The target is a DUF5615 family PIN-like protein from the Terrabacteria group, possibly a single domain of it. The site combined a helical surface with a neighbouring strand, and the binder was a nanobody, numbered here sequentially along its chain, as is the target. All structures and outcomes below were computed, and none was measured.

Target sequence: MLRLLSDENFNGDIVRGLFLRQPDLDLVRVQDVGLRKVDDQAILDWAANNERILLTHDRATMPDFAYERLARGEQMAGLFVVNDRMPVRQVIDELLLLIDCSEQPEWKGVVLYLPL

Starting nanobody: QVQLQESGGGLVQAGGSLRLSCAASGTIENVLLMGWYRQAPGKERELVAGISSSGRLYYADSVKGRFTISRDNAKNTVYLQMNSLKPEDTAVYYCAVRYIVRGRGARLKDYWGQGTQVTVSS

Predicted starting complex, target first:
């Protein structure tokens, strides 16, 4: 089971669909943990301190911040950059496959682009 | 390069069983999981079952309790045991291997087999 954090702009339909299919999913939203409107580096720092993989649609800037963090020798549980142009059902299926078929440590320090 | 060869498909009566095999040839690095998809005529391809490199399992709700995925690492082969088959299980079954490609960012890629037909008659 993966421990996930979705950023403020992550598609809520994906989050809702994930919970409908897996009610015991360990996912929290940035807005639900008091991080609304915080900059991206603060989000990454919080995610690392709480050992959560960050879900984002931001492929323009969030990966650069993640790589800068890693270059400084700072920890990161992982970053999943999810394509926002794919059908929601397809994204949910692909994420559920990762949740069920991968282990949290496999993603440490990894920036993963989804879907293929 | 990897080639996937499915076998074990065919015609079976409802309530029967089939065992699908998927043999992978070549060297696959950074395998995340191997799995089975199926596609019935006029329907979307759907994930049926998956097995990770660490042995974690995934099953679609429609097959839970009837299908069992397993792996023989020595033969680089994945199996799908399909029991209590129903006419709605009729489809082309595709083997897939999902692997991680590293570079500037990681990506997931799939190798696909050519598919094997499963037909369940009433």
């Amino acid at each position: 089971m993966l421990r996930l954090l979705s950023d403020e702009n992550f598609n809520g339909d994906i989050v809702r669909g994930l919970f409908l299919r897996q009610p015991d999913l360990d996912l929290v939203r940035v807005q639900d943990v008091g991080l609304r409107k915080v900059d991206d580096q603060a989000i990454l720092d919080w995610a690392a301190n709480n050992e959560r993989i960050l879900l984002t649609h931001d492929r323009a800037t969030m990966p650069d911040f993640a790589y800068e963090r890693l270059a400084r020798g700072e920890q990161m549980a992982g970053l999943f950059v999810v394509n926002d142009r794919m059908p929601v059902r397809q994204v949910i299926d692909e994420l559920l496959l990762l949740i069920d078929c991968s282990e949290q440590p496999e993603w440490k320090g990894v920036v993963l682009y989804l879907p293929l | 390069q990897v080639q996937l060869q499915e076998s074990g498909g065919g015609l079976v009566q409802a309530g029967g069983s089939l065992r699908l095999s998927c043999a992978a040839s070549g060297t696959i690095e950074n395998v995340l999981l191997m799995g089975w998809y199926r596609q019935a005529p006029g329907k979307e391809r759907e994930l049926v079952a998956g097995i990770s490199s660490s042995g974690r399992l995934y099953y679609a709700d429609s097959v839970k309790g009837r299908f069992t995925i397993s792996r023989d690492n020595a033969k680089n082969t994945v199996y799908l045991q399909m029991n209590s088959l129903k006419p709605e299980d009729t489809a082309v079954y595709y083997c897939a291997v999902r692997y991680i490609v590293r570079g500037r960012g990681a990506r997931l890629k799939d190798y696909w087999g050519q598919g094997t037909q499963v037909t369940v008659s009433s």

Initially, CDR1 and CDR2 lay over target Leu97 to Glu103, while CDR3 followed the target strand from Val111 to Tyr113. Each design made one or more swaps in the working design, the best so far, and was compared with it.

The first design combined p.Leu33Phe, p.Ser54Asn, p.Arg56Phe and p.Ile100Leu, and predicted binding was reduced. In CDR2, Asn54 gained hydrogen bonds to target Glu103 and Glu106, but Phe56 gave up arginine's salt bridge to target Glu103 and its backbone hydrogen bonds. Binder positions 33 and 100 kept their partners. No single swap could be blamed.

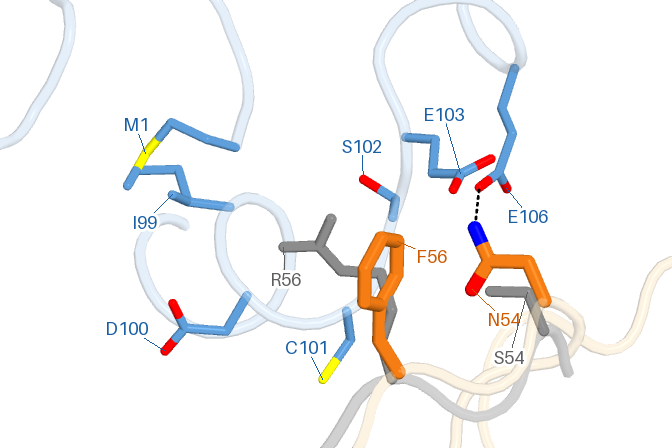
Swaps p.Arg56Phe and p.Ser54Asn near target Asp100, Glu103 and Glu106, with old side chains gray, new ones orange and target residues blue. Each close-up shows one of several predicted models, with close polar atoms joined by dashes; the text goes by what most predictions agree on, which may be fewer bonds.

In CDR3, p.Gly105Asp was predicted to be strongly deleterious. Glycine's backbone had hydrogen-bonded to target Tyr67, whereas the variant could not be docked reliably. A carboxylate may have been costly to bury beside target Tyr67, Val111 and Tyr113.

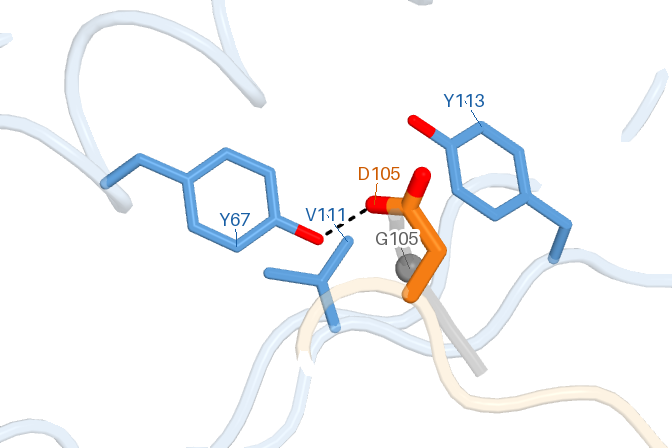
Swap p.Gly105Asp beside target Tyr67, Val111 and Tyr113.

With p.Ser52Leu, p.Arg56Asn, p.Tyr58Trp and p.Arg107Gly, the nanobody was much less likely to bind, by the model. Binder Ser52 had rested against target Cys101, Tyr58 against target Leu97 and Asp100, and Arg107 against target Tyr113. Enlarging the first two could have crowded the helix, but no trustworthy complex emerged to check this.

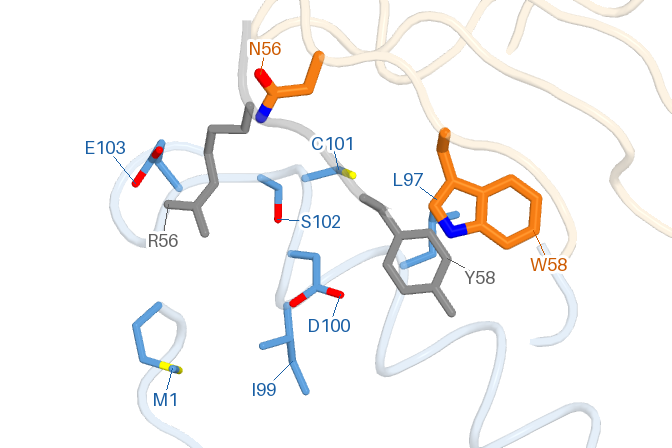
Swaps p.Arg56Asn and p.Tyr58Trp near target Leu97, Asp100 and Glu103.

Combining p.Ser52Ala, p.Leu57Arg, p.Ile100Ala and p.Ala106Pro sharply reduced predicted binding. The binding mode was left uncertain. Binder Ala106 had paired its backbone with target Val111 and Tyr113, and proline lacks the amide hydrogen such pairing uses. Shortening binder Ile100, which had met target Trp107, was another possible cost.

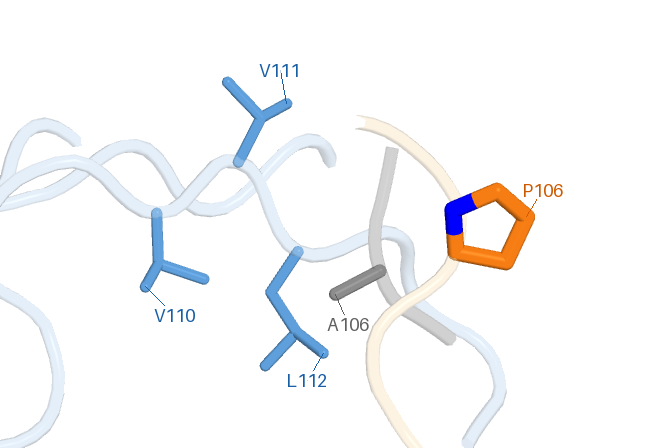
Swap p.Ala106Pro beside target Val110, Val111 and Leu112.

Next came p.Gly105Pro, and predicted binding was improved. Glycine's hydrogen bond to target Tyr67 gave way to nonpolar contact between the proline ring and target Val111 and Tyr113. Proline probably suited this hydrophobic patch as aspartate had not, and may have stiffened the loop. The gain came despite binder Arg107 approaching the like-charged target Arg59. This became the working design.

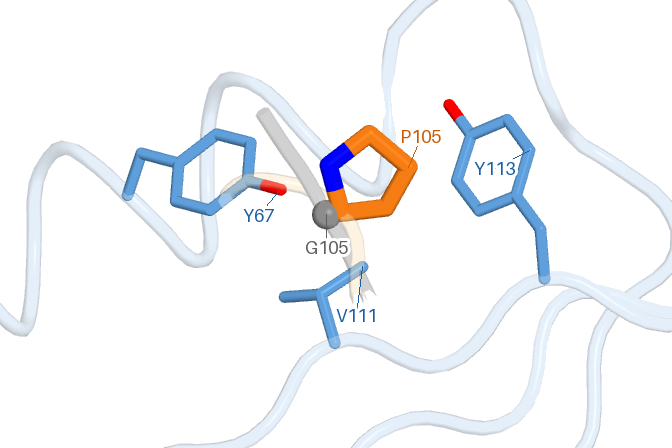
Swap p.Gly105Pro with target Tyr67, Val111 and Tyr113.

Also in CDR3, p.Arg98Phe was predicted to be strongly beneficial. Arginine had formed a salt bridge with target Glu94 and touched target Leu97 and Leu116; phenylalanine kept only Leu116. Meanwhile, framework Tyr37 gained a hydrogen bond to target Glu94, and CDR1 Leu32 settled against target Glu106 and Trp107. An uncharged ring plausibly suited the leucine surface better and let the interface reseat. The swap was carried forward.

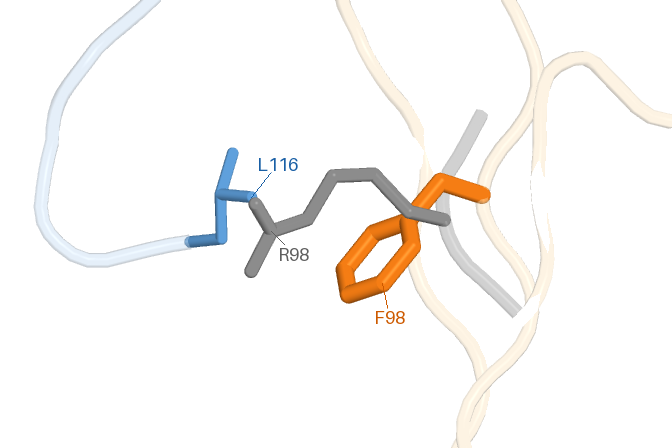
Swap p.Arg98Phe beside target Leu116, with the old binder superimposed on the new pose.

Tried alone, p.Leu33Phe in CDR1 greatly reduced predicted binding. The ring added target Cys101 to leucine's contact with target Leu97, but the nanobody shifted, losing the newly gained contacts of its Leu32 and Tyr37. The extra bulk apparently cost more elsewhere than it earned locally.

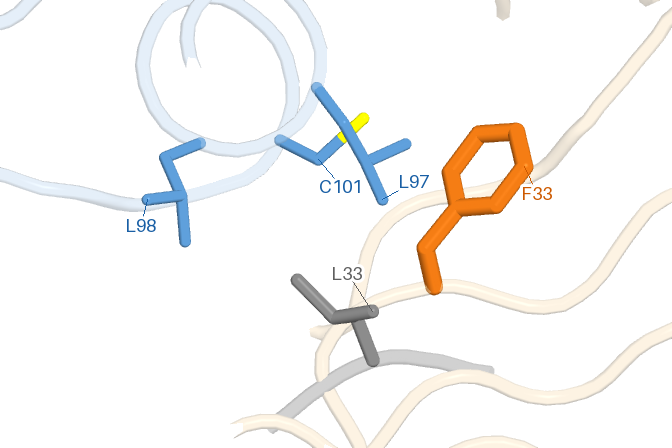
Swap p.Leu33Phe near target Leu97, Leu98 and Cys101.

A design with p.Arg56Val, p.Leu57Gln, p.Ala106Leu and p.Leu108Trp was far less likely to bind, by the model. Val56 lost arginine's polar contacts, and Gln57 stayed peripheral. Binder Ala106, which in the working design now paired with the backbone of target Gly109 and Val111, lost that pairing as leucine. Trp108 failed to keep leucine's hold on target Trp107 and Leu112. Any of these losses could have contributed.

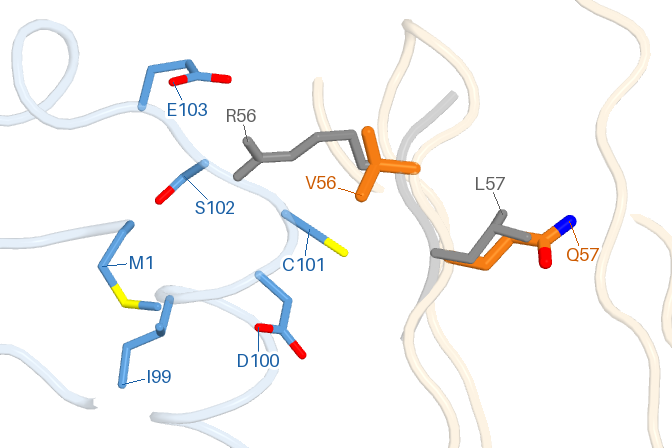
Swaps p.Arg56Val and p.Leu57Gln near target Asp100, Cys101 and Glu103.

Together, p.Glu29Pro, p.Met34Asp, p.Leu57Thr and p.Arg104Ile improved predicted binding. In CDR3, Arg104 had hydrogen-bonded to the backbone of target Leu70, whereas isoleucine lay against target Tyr67 and Leu70, a natural match for a nonpolar side chain. Binder positions 29 and 34 had no persistent target contact before or after, and 57 remained marginal. Ile104 offered the most visible explanation, but was never isolated. All four swaps entered the working design.

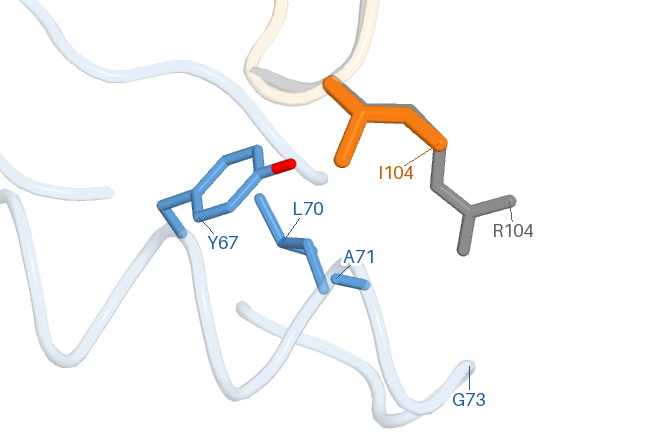
Swap p.Arg104Ile beside target Tyr67, Leu70 and Ala71.

On its own, p.Arg56Asn was predicted to be neutral. Arginine's salt bridge to target Glu103 and hydrogen bonds to the backbone of target Asp100 and Ser102 dwindled to glancing contacts. Those bonds seemed dispensable here, perhaps because water competes well for such polar groups.

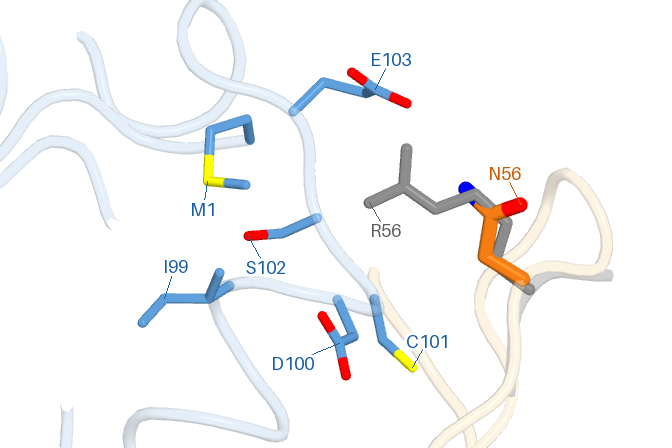
Swap p.Arg56Asn near target Asp100, Ser102 and Glu103.

Predicted binding was essentially unchanged by p.Ala106Ser, p.Arg107Tyr, p.Lys109Asp and p.Asp110Ser. Ser106 preserved the strand pairing, while Tyr107 only brushed target Val111, which arginine had leaned on. Binder positions 109 and 110 had little or no contact either way. Binder Leu108 lost target Trp107, and framework Glu46 gained a salt bridge to target Arg89, so small effects may have cancelled.

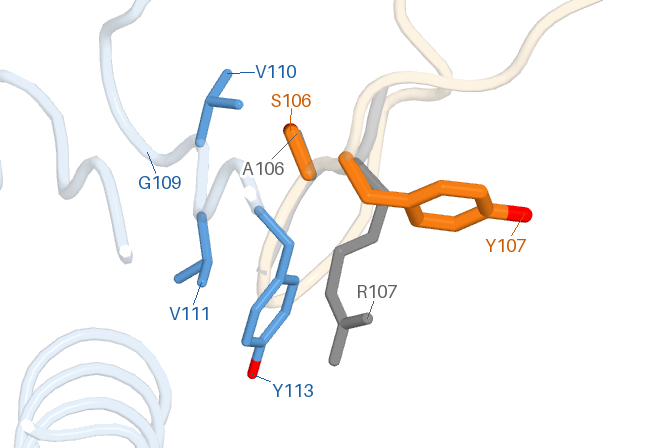
Swaps p.Ala106Ser and p.Arg107Tyr along target Gly109, Val110 and Val111.

The single swap p.Arg56Tyr was predicted to be highly deleterious. Like asparagine, tyrosine merely grazed target Asp100, Cys101 and Glu103, but this time binder Tyr37, Leu47 and Tyr58 also lost contacts along the target helix. Since asparagine had been tolerated, the likelier problem was a bulky ring disturbing the fit, rather than the missing salt bridge.

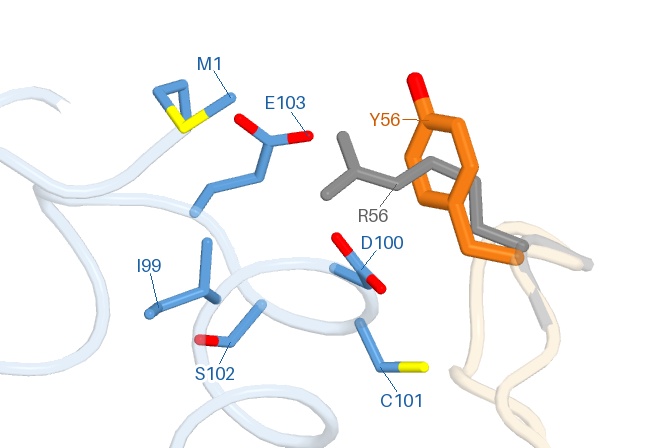
Swap p.Arg56Tyr near target Asp100, Cys101 and Glu103.

The set p.Phe98Tyr, p.Ala106Ser, p.Arg107Tyr and p.Lys109Asp left predicted binding about level. Tyr98 still met target Leu116 and Ser106 still paired with the strand, while Tyr107 again made lighter contact than arginine. Binder Tyr37 lost its hydrogen bond to target Glu94, suggesting that this bond alone did not explain the earlier gain from Phe98.

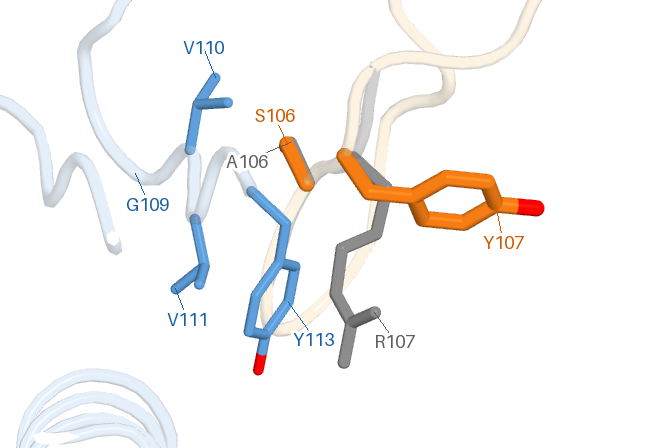
Swaps p.Ala106Ser and p.Arg107Tyr beside target Val110, Val111 and Tyr113.

In CDR2, p.Thr57His made no appreciable difference to predicted binding. Both residues only skimmed target Asp100 and Cys101, as would fit a tolerant position at the rim.

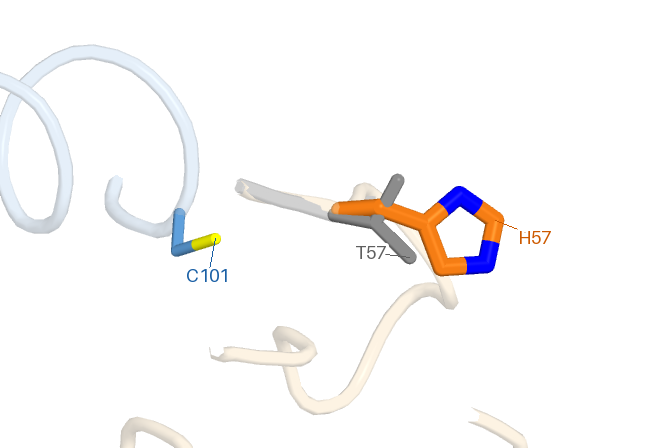
Swap p.Thr57His near target Cys101.

With p.Thr57Ile, p.Tyr59Gly, p.Ala106Val and p.Arg107Glu, predicted binding was heavily reduced. The nanobody moved: Val106 lost the strand pairing and ended up near target Asp26, Glu107 left target Val111, and binder Tyr58 lost its hydrogen bond to target Arg21. Positions 57 and 59 lost their faint contacts too. A branched residue at binder position 106 may have fitted poorly, though the other swaps could have been responsible.

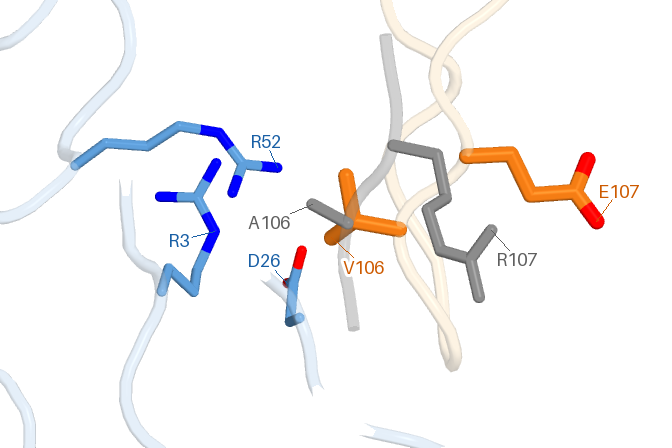
Swaps p.Ala106Val and p.Arg107Glu with target Arg3, Asp26 and Arg52, the old binder overlaid on the new pose.

For p.Arg56Lys, the predicted effect was neutral. Lysine kept the salt bridge to target Glu103 but dropped arginine's backbone hydrogen bonds, again suggesting that they contributed little.

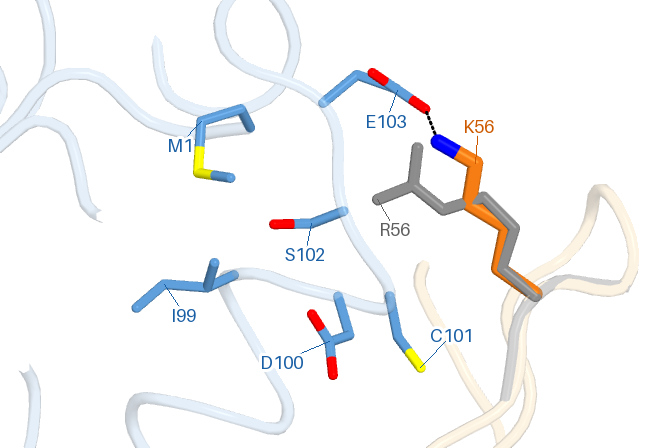
Swap p.Arg56Lys near target Asp100, Ser102 and Glu103.

By itself, p.Ala106Ser left predicted binding unchanged. Serine retained the backbone bonds to target Gly109 and Val111 and the contact with target Val110, presumably because it was nearly as small as alanine.

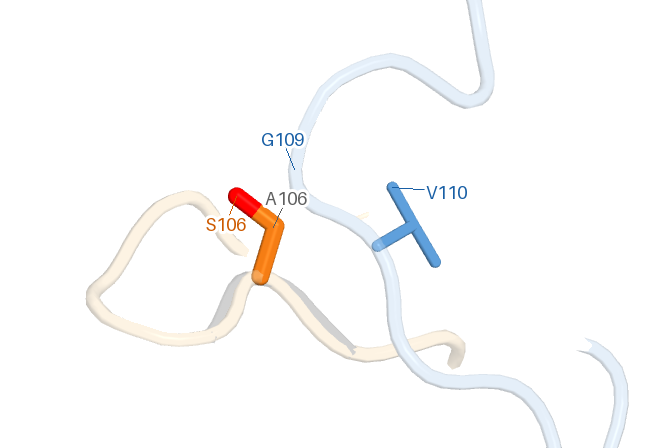
Swap p.Ala106Ser beside target Gly109 and Val110.

The best design overall carried p.Glu29Pro, p.Met34Asp, p.Leu57Thr, p.Arg98Phe, p.Arg104Ile and p.Gly105Pro. Its predicted binding was greatly improved over the start, and its interface was modelled with confidence.

Final nanobody: QVQLQESGGGLVQAGGSLRLSCAASGTIPNVLLDGWYRQAPGKERELVAGISSSGRTYYADSVKGRFTISRDNAKNTVYLQMNSLKPEDTAVYYCAVFYIVRGIPARLKDYWGQGTQVTVSS

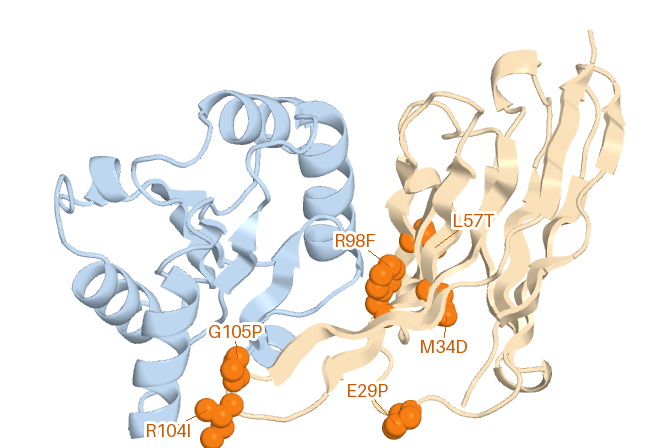
The whole final complex, with the target pale blue, the binder pale orange and side chains that differ from the start as orange spheres.

The predictions favored a largely nonpolar CDR3: an aromatic residue at 98 against target Leu116, proline at 105 against target Val111 and, less certainly, isoleucine at 104 against target Tyr67 and Leu70. Alanine or serine at binder position 106 preserved the backbone pairing with the target strand, with binder Leu108 resting on target Trp107 and Leu112. Along the target helix, the best model used binder Leu33, Leu47, Ser52 and Tyr58 to cover Asp93, Leu97 and Cys101, with binder Leu32 on target Trp107. Binder position 56 accepted arginine, lysine or asparagine, and 57 accepted threonine or histidine.

The clearest things to avoid, by the model, were phenylalanine at binder position 33, tyrosine at 56 and aspartate at 105. Proline, valine and leucine at 106 were also suspect, although each appeared only alongside other swaps.